User: My target is a Dabb family protein from Citrobacter freundii, and my starting design is a 93-residue minibinder.

Target sequence: MIRHIVFLSLRKEISKRSVECLMRYFEYVANNVEGCMGFEWGENICNEDVRAGYTHCVVISFRSLIAKETYLILDEHQKLSARLRMAASDIAVADIDVSNVI

Starting binder: QNYFARLVEVIRKYPELVREAAREEGNAENHDRMVRELFRDFRGEPSGSSGSLFEIARFLAKAAIRVLKRVGDEEGARVMEEFLDRIENADYF

Predicted complex (target, then binder):
């Protein structure tokens, strides 16, 4: 199982309602992939001095690398990517393999 | 899902031609490893890779395109060319 982890520095001007709409669209795009096993997001609740400026985090669980990379090349993903680039001043990604992790 | 499934189908149908095409590109030693990693992930098995198949798909799809053109499967070649274009233009978030 792959955890696709996306850290977002969302711009201060973006309303809480707009964040929620963005996250619903994010989830919609992720769920277009057969191998999507879950979608989670939340605000970064760490102290400001250790956040590195990231305000939100998204975690998508994929059954396989093929499922994750199929998601990355969807037409809907291109639209999502454009919206994220407009909403965020910075985006960081980590992919982890959690197979056999307790 | 369709692109990776089609790549797997080409390799299953023309395994020796795809290996030869990879050899012509100087990737003979890496070819067998890349095929194993792709097929393990396609079967839902844990791979030993660094966590990305785009580089593997890029190399294997280039070899598959050469084979598909050689055997006269123009539609298959066009689909694999589209796959490469999408890989090259993908955002990674």
């Amino acid at each position: 199982m792959i955890r696709h982890i996306v850290f977002l520095s969302l711009r201060k001007e973006i309303s809480k309602r707009s964040v929620e709409c963005l996250m619903r669209y994010f989830e919609y795009v992720a769920n277009n992939v057969e191998g999507c096993m879950g979608f989670e997001w939340g605000e970064n609740i760490c102290n400001e001095d250790v956040r590195a400026g990231y305000t939100h985090c998204v975690v998508i669980s994929f059954r396989s690398l093929i499922a994750k990379e199929t998601y990355l090349i969807l037409d809907e993903h291109q639209k999502l990517s454009a919206r994220l680039r407009m909403a965020a001043s910075d985006i960081a990604v980590a992919d982890i393999d959690v197979s056999n992790v307790i | 899902q369709n692109y990776f499934a089609r790549l797997v189908e080409v390799i299953r149908k023309y395994p020796e031609l795809v290996r030869e095409a990879a050899r012509e590109e100087g990737n003979a030693e890496n070819h067998d490893r890349m095929v194993r990693e792709l097929f393990r992930d396609f079967r839902g098995e844990p791979s030993g890779s660094s966590g990305s198949l785009f580089e593997i798909a890029r190399f294997l799809a280039k070899a598959a395109i050469r084979v598909l053109k050689r055997v006269g499967d123009e539609e298959g070649a066009r689909v694999m060319e589209e796959f490469l274009d999408r890989i090259e233009n993908a955002d990674y978030f």

What does the site look like?

Expert: It is mostly helical, running from the target's Leu65 to Arg85 and mixing hydrophobic side chains with charged and polar ones. Nearby strands contribute His4, Val6, Ile91 and Val93. Every structure I describe, and every gain, loss or tie in binding, is a computational estimate rather than a measurement.

User: Taking the best design so far as the baseline, how does the binder mutation Ala90Ile stack up?

Expert: It is predicted to fall behind. Ala90, in the binder's C-terminal loop, only grazes the target's Leu72 and Ile73. The larger isoleucine rests against Ile73, and binder Leu53 gains contact with target Glu69, but binder Ser52 loses its hydrogen bond to that glutamate. The added packing may not repay that loss.

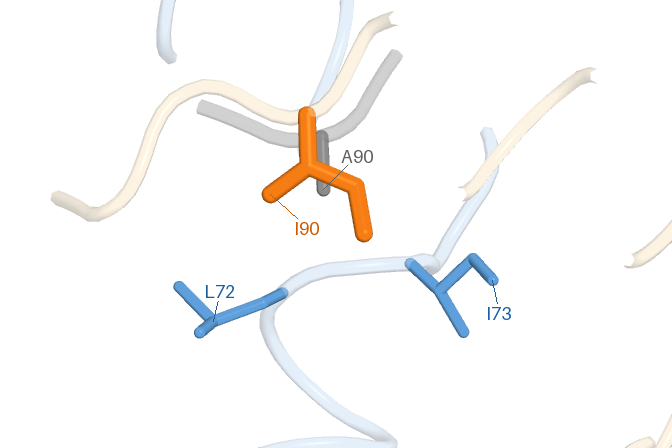
Ala90Ile beside target Leu72 and Ile73, with the old side chain in gray, the new one in orange and target residues in blue. Dashes in these pictures mark polar contacts in a single prediction; the text counts only contacts that most of the models share.

User: A colleague thinks Gln1Ser + Arg86Lys binds more poorly than the baseline. Is that true?

Expert: No, it is predicted to bind more strongly, and it becomes the baseline. At the binder's N-terminus, Ser1 brushes target Thr70, where glutamine had no lasting contact. In helix 5, Lys86 keeps arginine's packing against target Ile73 and its salt bridge to Asp75, but drops the hydrogen bond to the Ile73 backbone. These contacts do not explain the gain, and neither mutation can be credited alone.

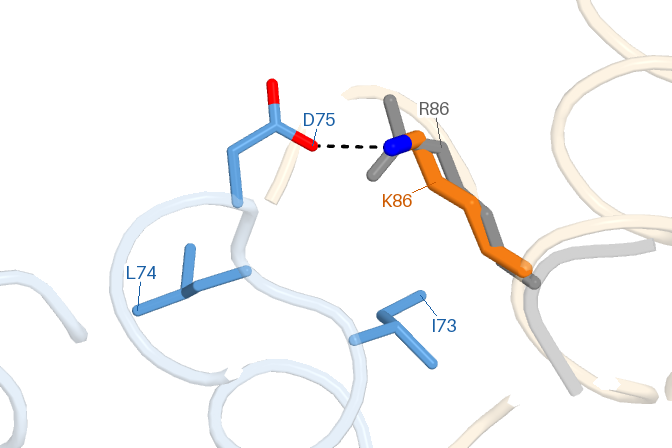
Arg86Lys with target Ile73, Leu74 and Asp75.

User: Would Phe4Leu + Asp91Glu hurt the binder's grip?

Expert: Yes, predicted binding weakens sharply, and the candidate has no reliable bound structure. In the baseline, Phe4 in helix 1 lies against the target's Ile66 and Glu69, while Asp91 in the C-terminal loop hydrogen-bonds to target Ser81 and forms a salt bridge with Arg85. Leucine offers less surface and glutamate places its charge farther out, so either could spoil the fit.

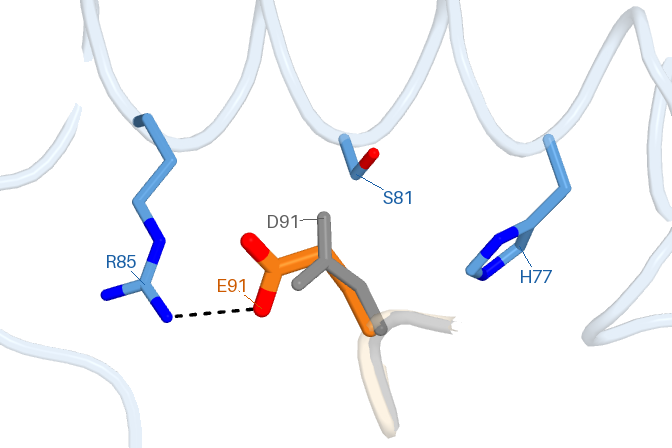
Asp91Glu with target His77, Ser81 and Arg85.

User: If Phe4Arg goes in, what happens to binding?

Expert: Predicted binding decreases. The ring's packing against target Ile66 and Glu69 disappears, and the new positive charge sits near target Arg63, which probably repels it. Binder Leu53 picks up contact with Glu69, but Asp41 in helix 3 loses its contact with target Leu65 and its hydrogen bonds to the Leu65 and Ile66 backbone.

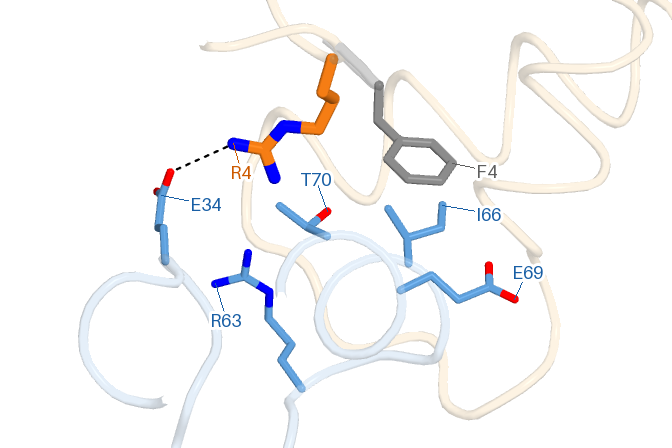
Phe4Arg with target Glu34, Arg63, Ile66, Glu69 and Thr70.

User: How does Leu53Asp alter recognition of the target?

Expert: Recognition worsens in the prediction. Leu53, at the start of binder helix 4, nestles against the target's Leu65 and Ile66 and hydrogen-bonds through its backbone to Glu69. Aspartate keeps these contacts, but it puts a negative charge on a greasy patch and close to Glu69, a likely mismatch on both counts. Binder Asp41 again loses its hydrogen bonds to the target backbone.

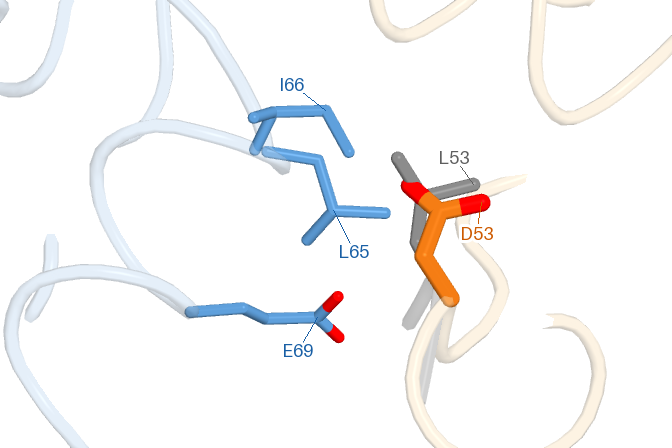
Leu53Asp with target Leu65, Ile66 and Glu69.

User: Is Ser52Lys a favourable change?

Expert: No, it is predicted to be highly unfavourable. Ser52, in the loop before helix 4, hydrogen-bonds to target Glu69. Lysine might seem a natural partner for glutamate, yet it makes no stable target contact. Although binder Leu53 now leans on Glu69, the backbone bonds from Leu53 and Phe54 to that residue vanish, as does the one from binder Gly51 to target Lys68. The small serine probably helps hold this whole stretch in position.

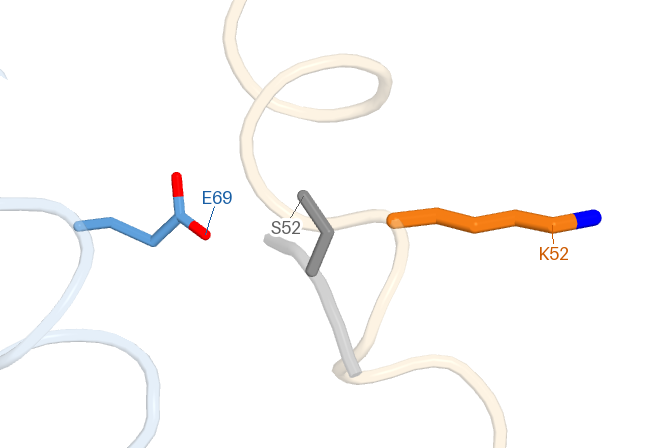
Ser52Lys with target Glu69.

User: Where does Phe4Asp + Ser52Tyr stand against the baseline?

Expert: Far behind in predicted binding, with no trustworthy placement on the target. Aspartate replaces the ring that covered target Ile66 and could repel Glu69, while tyrosine is probably too bulky to reproduce serine's hydrogen bond to Glu69. Both positions have suffered from single mutations, so both may contribute here.

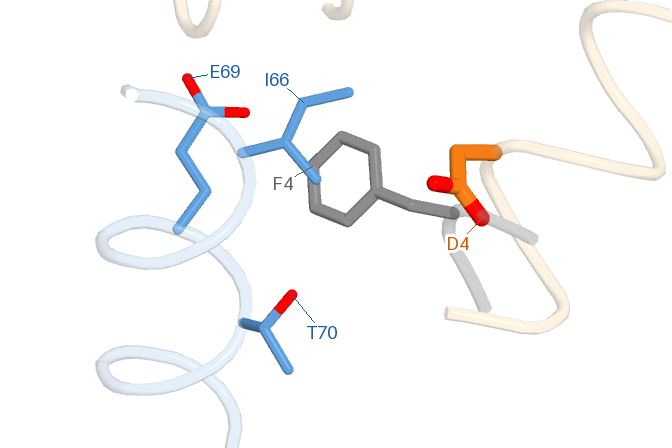
Phe4Asp with target Ile66, Glu69 and Thr70.

User: Is my colleague right that Phe54Tyr + Phe93Pro binds more poorly?

Expert: Yes, according to the prediction. Phe54 in helix 4 sits against the target's Glu69, Leu72 and Ile73. Tyrosine keeps the backbone bond to Glu69 and adds a bond to that residue's backbone, but loses Leu72.

At the binder's C-terminus, Phe93 contacts target Val6, Ser81, Leu84, Arg85, Ile91 and Val93, and its backbone bonds to Tyr71. Proline gives up Arg85 and Val93 but adds backbone bonds to target His4 and His77. Binder Tyr92 gains contacts with target His4, Ser81 and Arg85, while binder Asp91 stops packing against Ser81. The extra hydrogen bonds apparently do not offset the lost packing.

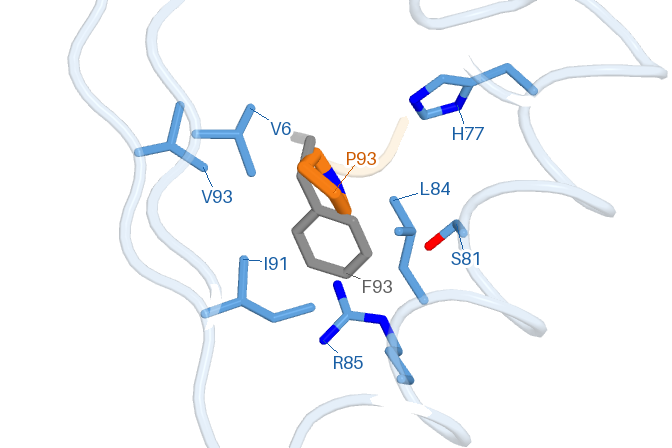
Phe93Pro with target Val6, His77, Ser81, Leu84, Arg85, Ile91 and Val93.

User: Would Phe54Tyr alone weaken the grip?

Expert: Yes, severely in the prediction, which finds no dependable binding arrangement. The only addition is a hydroxyl, which may be hard to accommodate where the ring meets target Leu72 and Ile73. The milder loss of the previous candidate suggests that Phe93Pro partly compensates, though that does not show it would help alone.

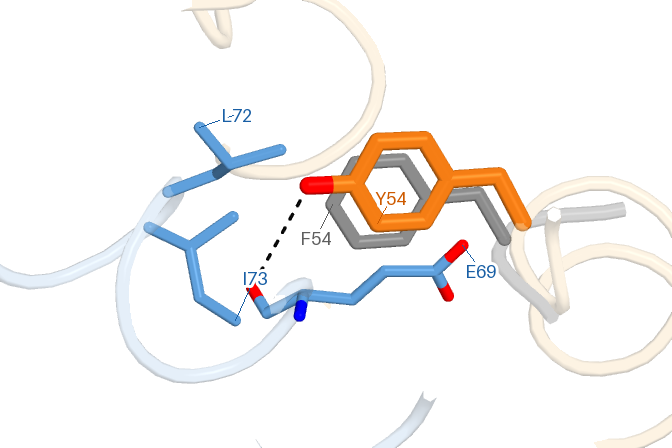
Phe54Tyr with target Glu69, Leu72 and Ile73.

User: What happens to binding with Leu53Pro?

Expert: It is expected to decrease. Proline still touches target Leu65 and Ile66, and now lies against Glu69 too, but it has no backbone NH to donate to that glutamate. Losing this bond, along with binder Asp41's bonds to the target backbone, probably explains the drop.

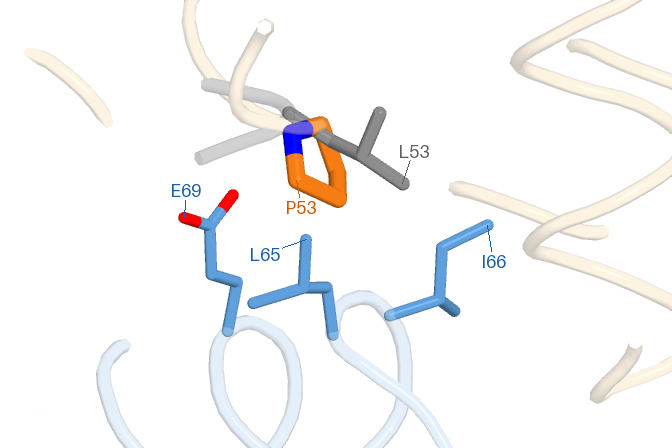
Leu53Pro with target Leu65, Ile66 and Glu69.

User: How does Leu53Ala + Asp91His change recognition?

Expert: Predicted recognition becomes much worse. Ala53 touches target Leu65 and Glu69, but loses Ile66 and the backbone bond to Glu69, and binder Asp41's bonds to the target backbone disappear. His91 stays against target Ser81 without hydrogen-bonding to it, and the salt bridge to Arg85 becomes an ordinary hydrogen bond. Both the smaller hydrophobic surface and the missing charge could be costly.

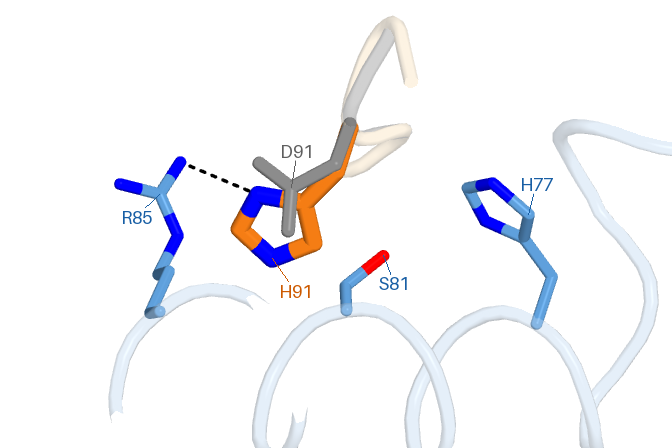
Asp91His with target His77, Ser81 and Arg85.

User: Does Leu53Met count as favourable?

Expert: Yes, it is predicted to be favourable, and it joins the baseline. Methionine keeps leucine's packing against target Leu65 and Ile66 and the backbone bond to Glu69. Unlike the other replacements here, it also leaves binder Asp41's bonds intact, although binder Gly51 loses its bond to target Lys68. No new contact accounts for the gain, but a flexible hydrophobic chain may fit the patch more comfortably.

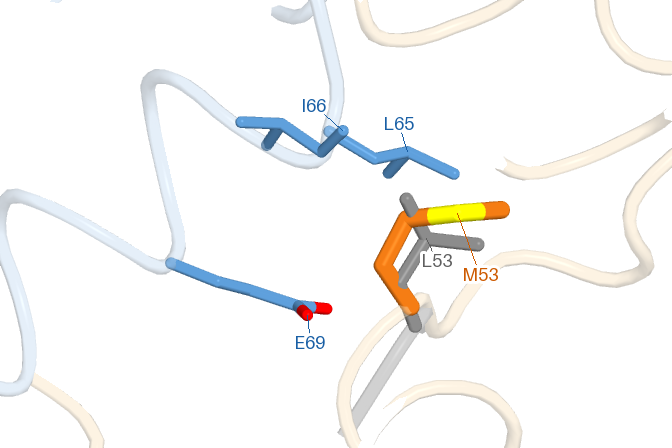
Leu53Met with target Leu65, Ile66 and Glu69.

User: How does Phe83Ser + Tyr92Asp compare with that baseline?

Expert: It trails by a wide margin in predicted binding. Phe83 in helix 5 covers target Ile73, whereas serine makes no lasting target contact. Tyr92 in the C-terminal loop rests on target Leu72, whereas aspartate only skims His4, Leu72 and Val93. Removing aromatic cover from the hydrophobic Leu72 and Ile73 is a plausible cause, though the two effects cannot be separated.

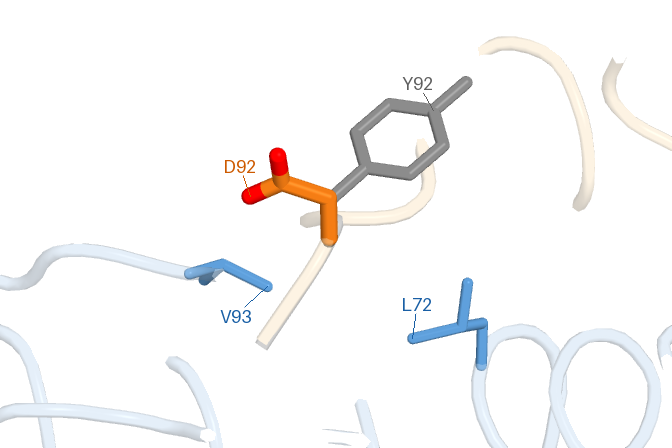
Tyr92Asp with target Leu72 and Val93.

User: My colleague expects Glu37Asp + Phe42Tyr to bind more poorly. Does it?

Expert: No, predicted binding is comparable, and the baseline stays as it is. Both positions lie in helix 3. Neither acid at 37 engages the target consistently, and Tyr42 meets target Ile66 as phenylalanine does, so the hydroxyl seems tolerated here. Binder Gly51 regains its bond to target Lys68, with no clear benefit.

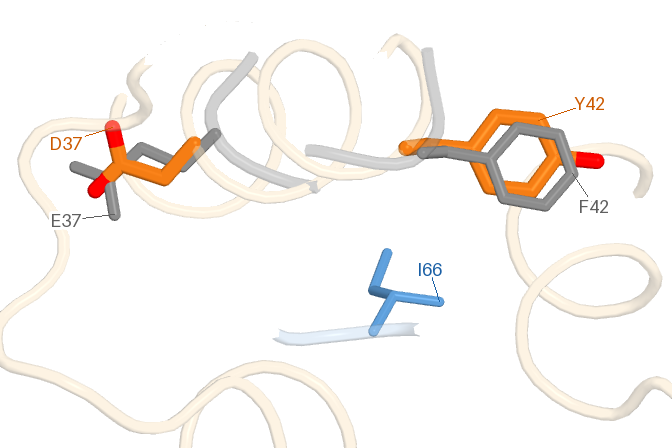
Phe42Tyr and Glu37Asp with target Ile66.

User: Would Phe54Leu loosen the binder's hold?

Expert: Yes, the predicted weakening is large. Leucine still touches target Glu69 and Ile73, but loses Leu72 and the backbone bond to Glu69, and a new contact between binder Met53 and Glu69 does not rescue it. Together with Phe54Tyr, this suggests that the position needs phenylalanine's particular shape as well as its hydrophobicity.

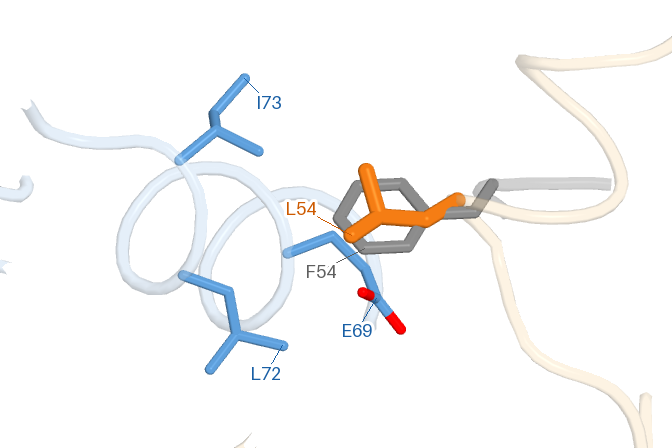
Phe54Leu with target Glu69, Leu72 and Ile73.

User: And if Glu55Pro + Phe93Leu is introduced, what happens to binding?

Expert: Predicted binding increases, and this candidate becomes the baseline. Neither residue at 55 has a persistent target contact, though proline may stiffen the first turn of helix 4. Leu93 keeps the packing against target Ser81, Leu84, Arg85 and Ile91 and the backbone bond to Tyr71. It gives up target Val6 and Val93 but adds a backbone bond to His4, while binder Asp91 loses its hydrogen bond to Ser81. The smaller side chain may seat the terminus better, but either mutation could be responsible.

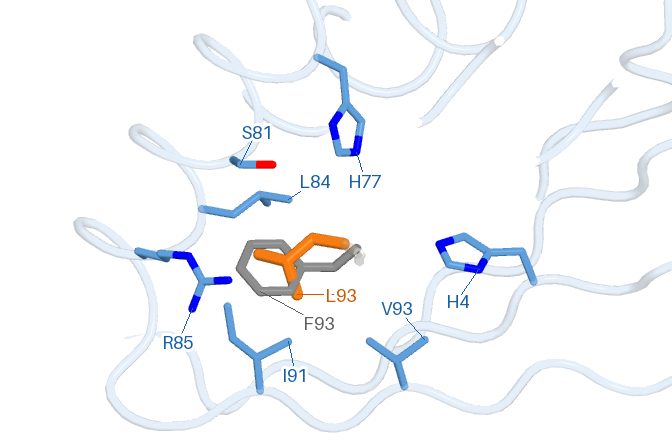
Phe93Leu with target His4, His77, Ser81, Leu84, Arg85, Ile91 and Val93.

User: Which design is best overall?

Expert: That last one, carrying Gln1Ser + Leu53Met + Glu55Pro + Arg86Lys + Phe93Leu. It is predicted to bind far better than the starting design, and its interface is modelled with confidence.

Final binder: SNYFARLVEVIRKYPELVREAAREEGNAENHDRMVRELFRDFRGEPSGSSGSMFPIARFLAKAAIRVLKRVGDEEGARVMEEFLDKIENADYL

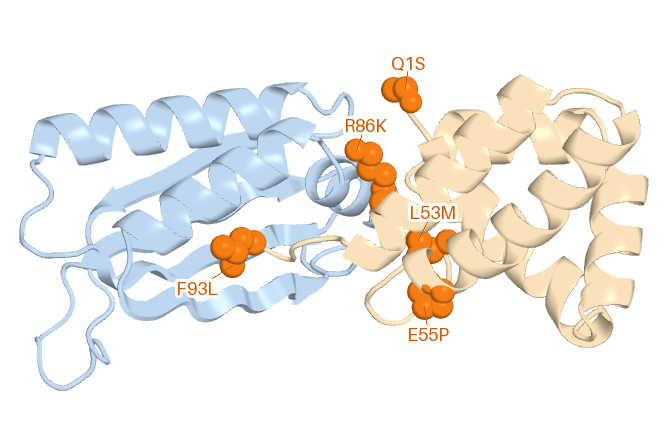
The whole final complex, with the target in pale blue, the binder in pale orange and side chains that differ from the start as orange spheres.

User: So what does this target want from a binder?

Expert: The predictions favour hydrophobic cover along its helical face. Binder Phe4, Met53 and an aromatic ring at 42 cover target Ile66, with Met53 also reaching Leu65. Phe54 and Phe83 cover target Ile73, and Tyr92 covers Leu72.

They also favour precise polar anchors. Binder Ser52 and the backbone at 53 and 54 hold target Glu69, while binder Asp41 bonds to the backbone of target Leu65 and Ile66. Binder Lys86 pairs with target Asp75, and binder Asp91 with target Arg85. At the terminus, the best design sets Leu93 against target Leu84 and Ile91, though the evidence for positions 83, 86 and 91 to 93 comes only from paired mutations.

The predictions argue against charge at binder position 4, a long or bulky residue at 52, aspartate or proline at 53, extra bulk at 90, and even a conservative replacement of Phe54.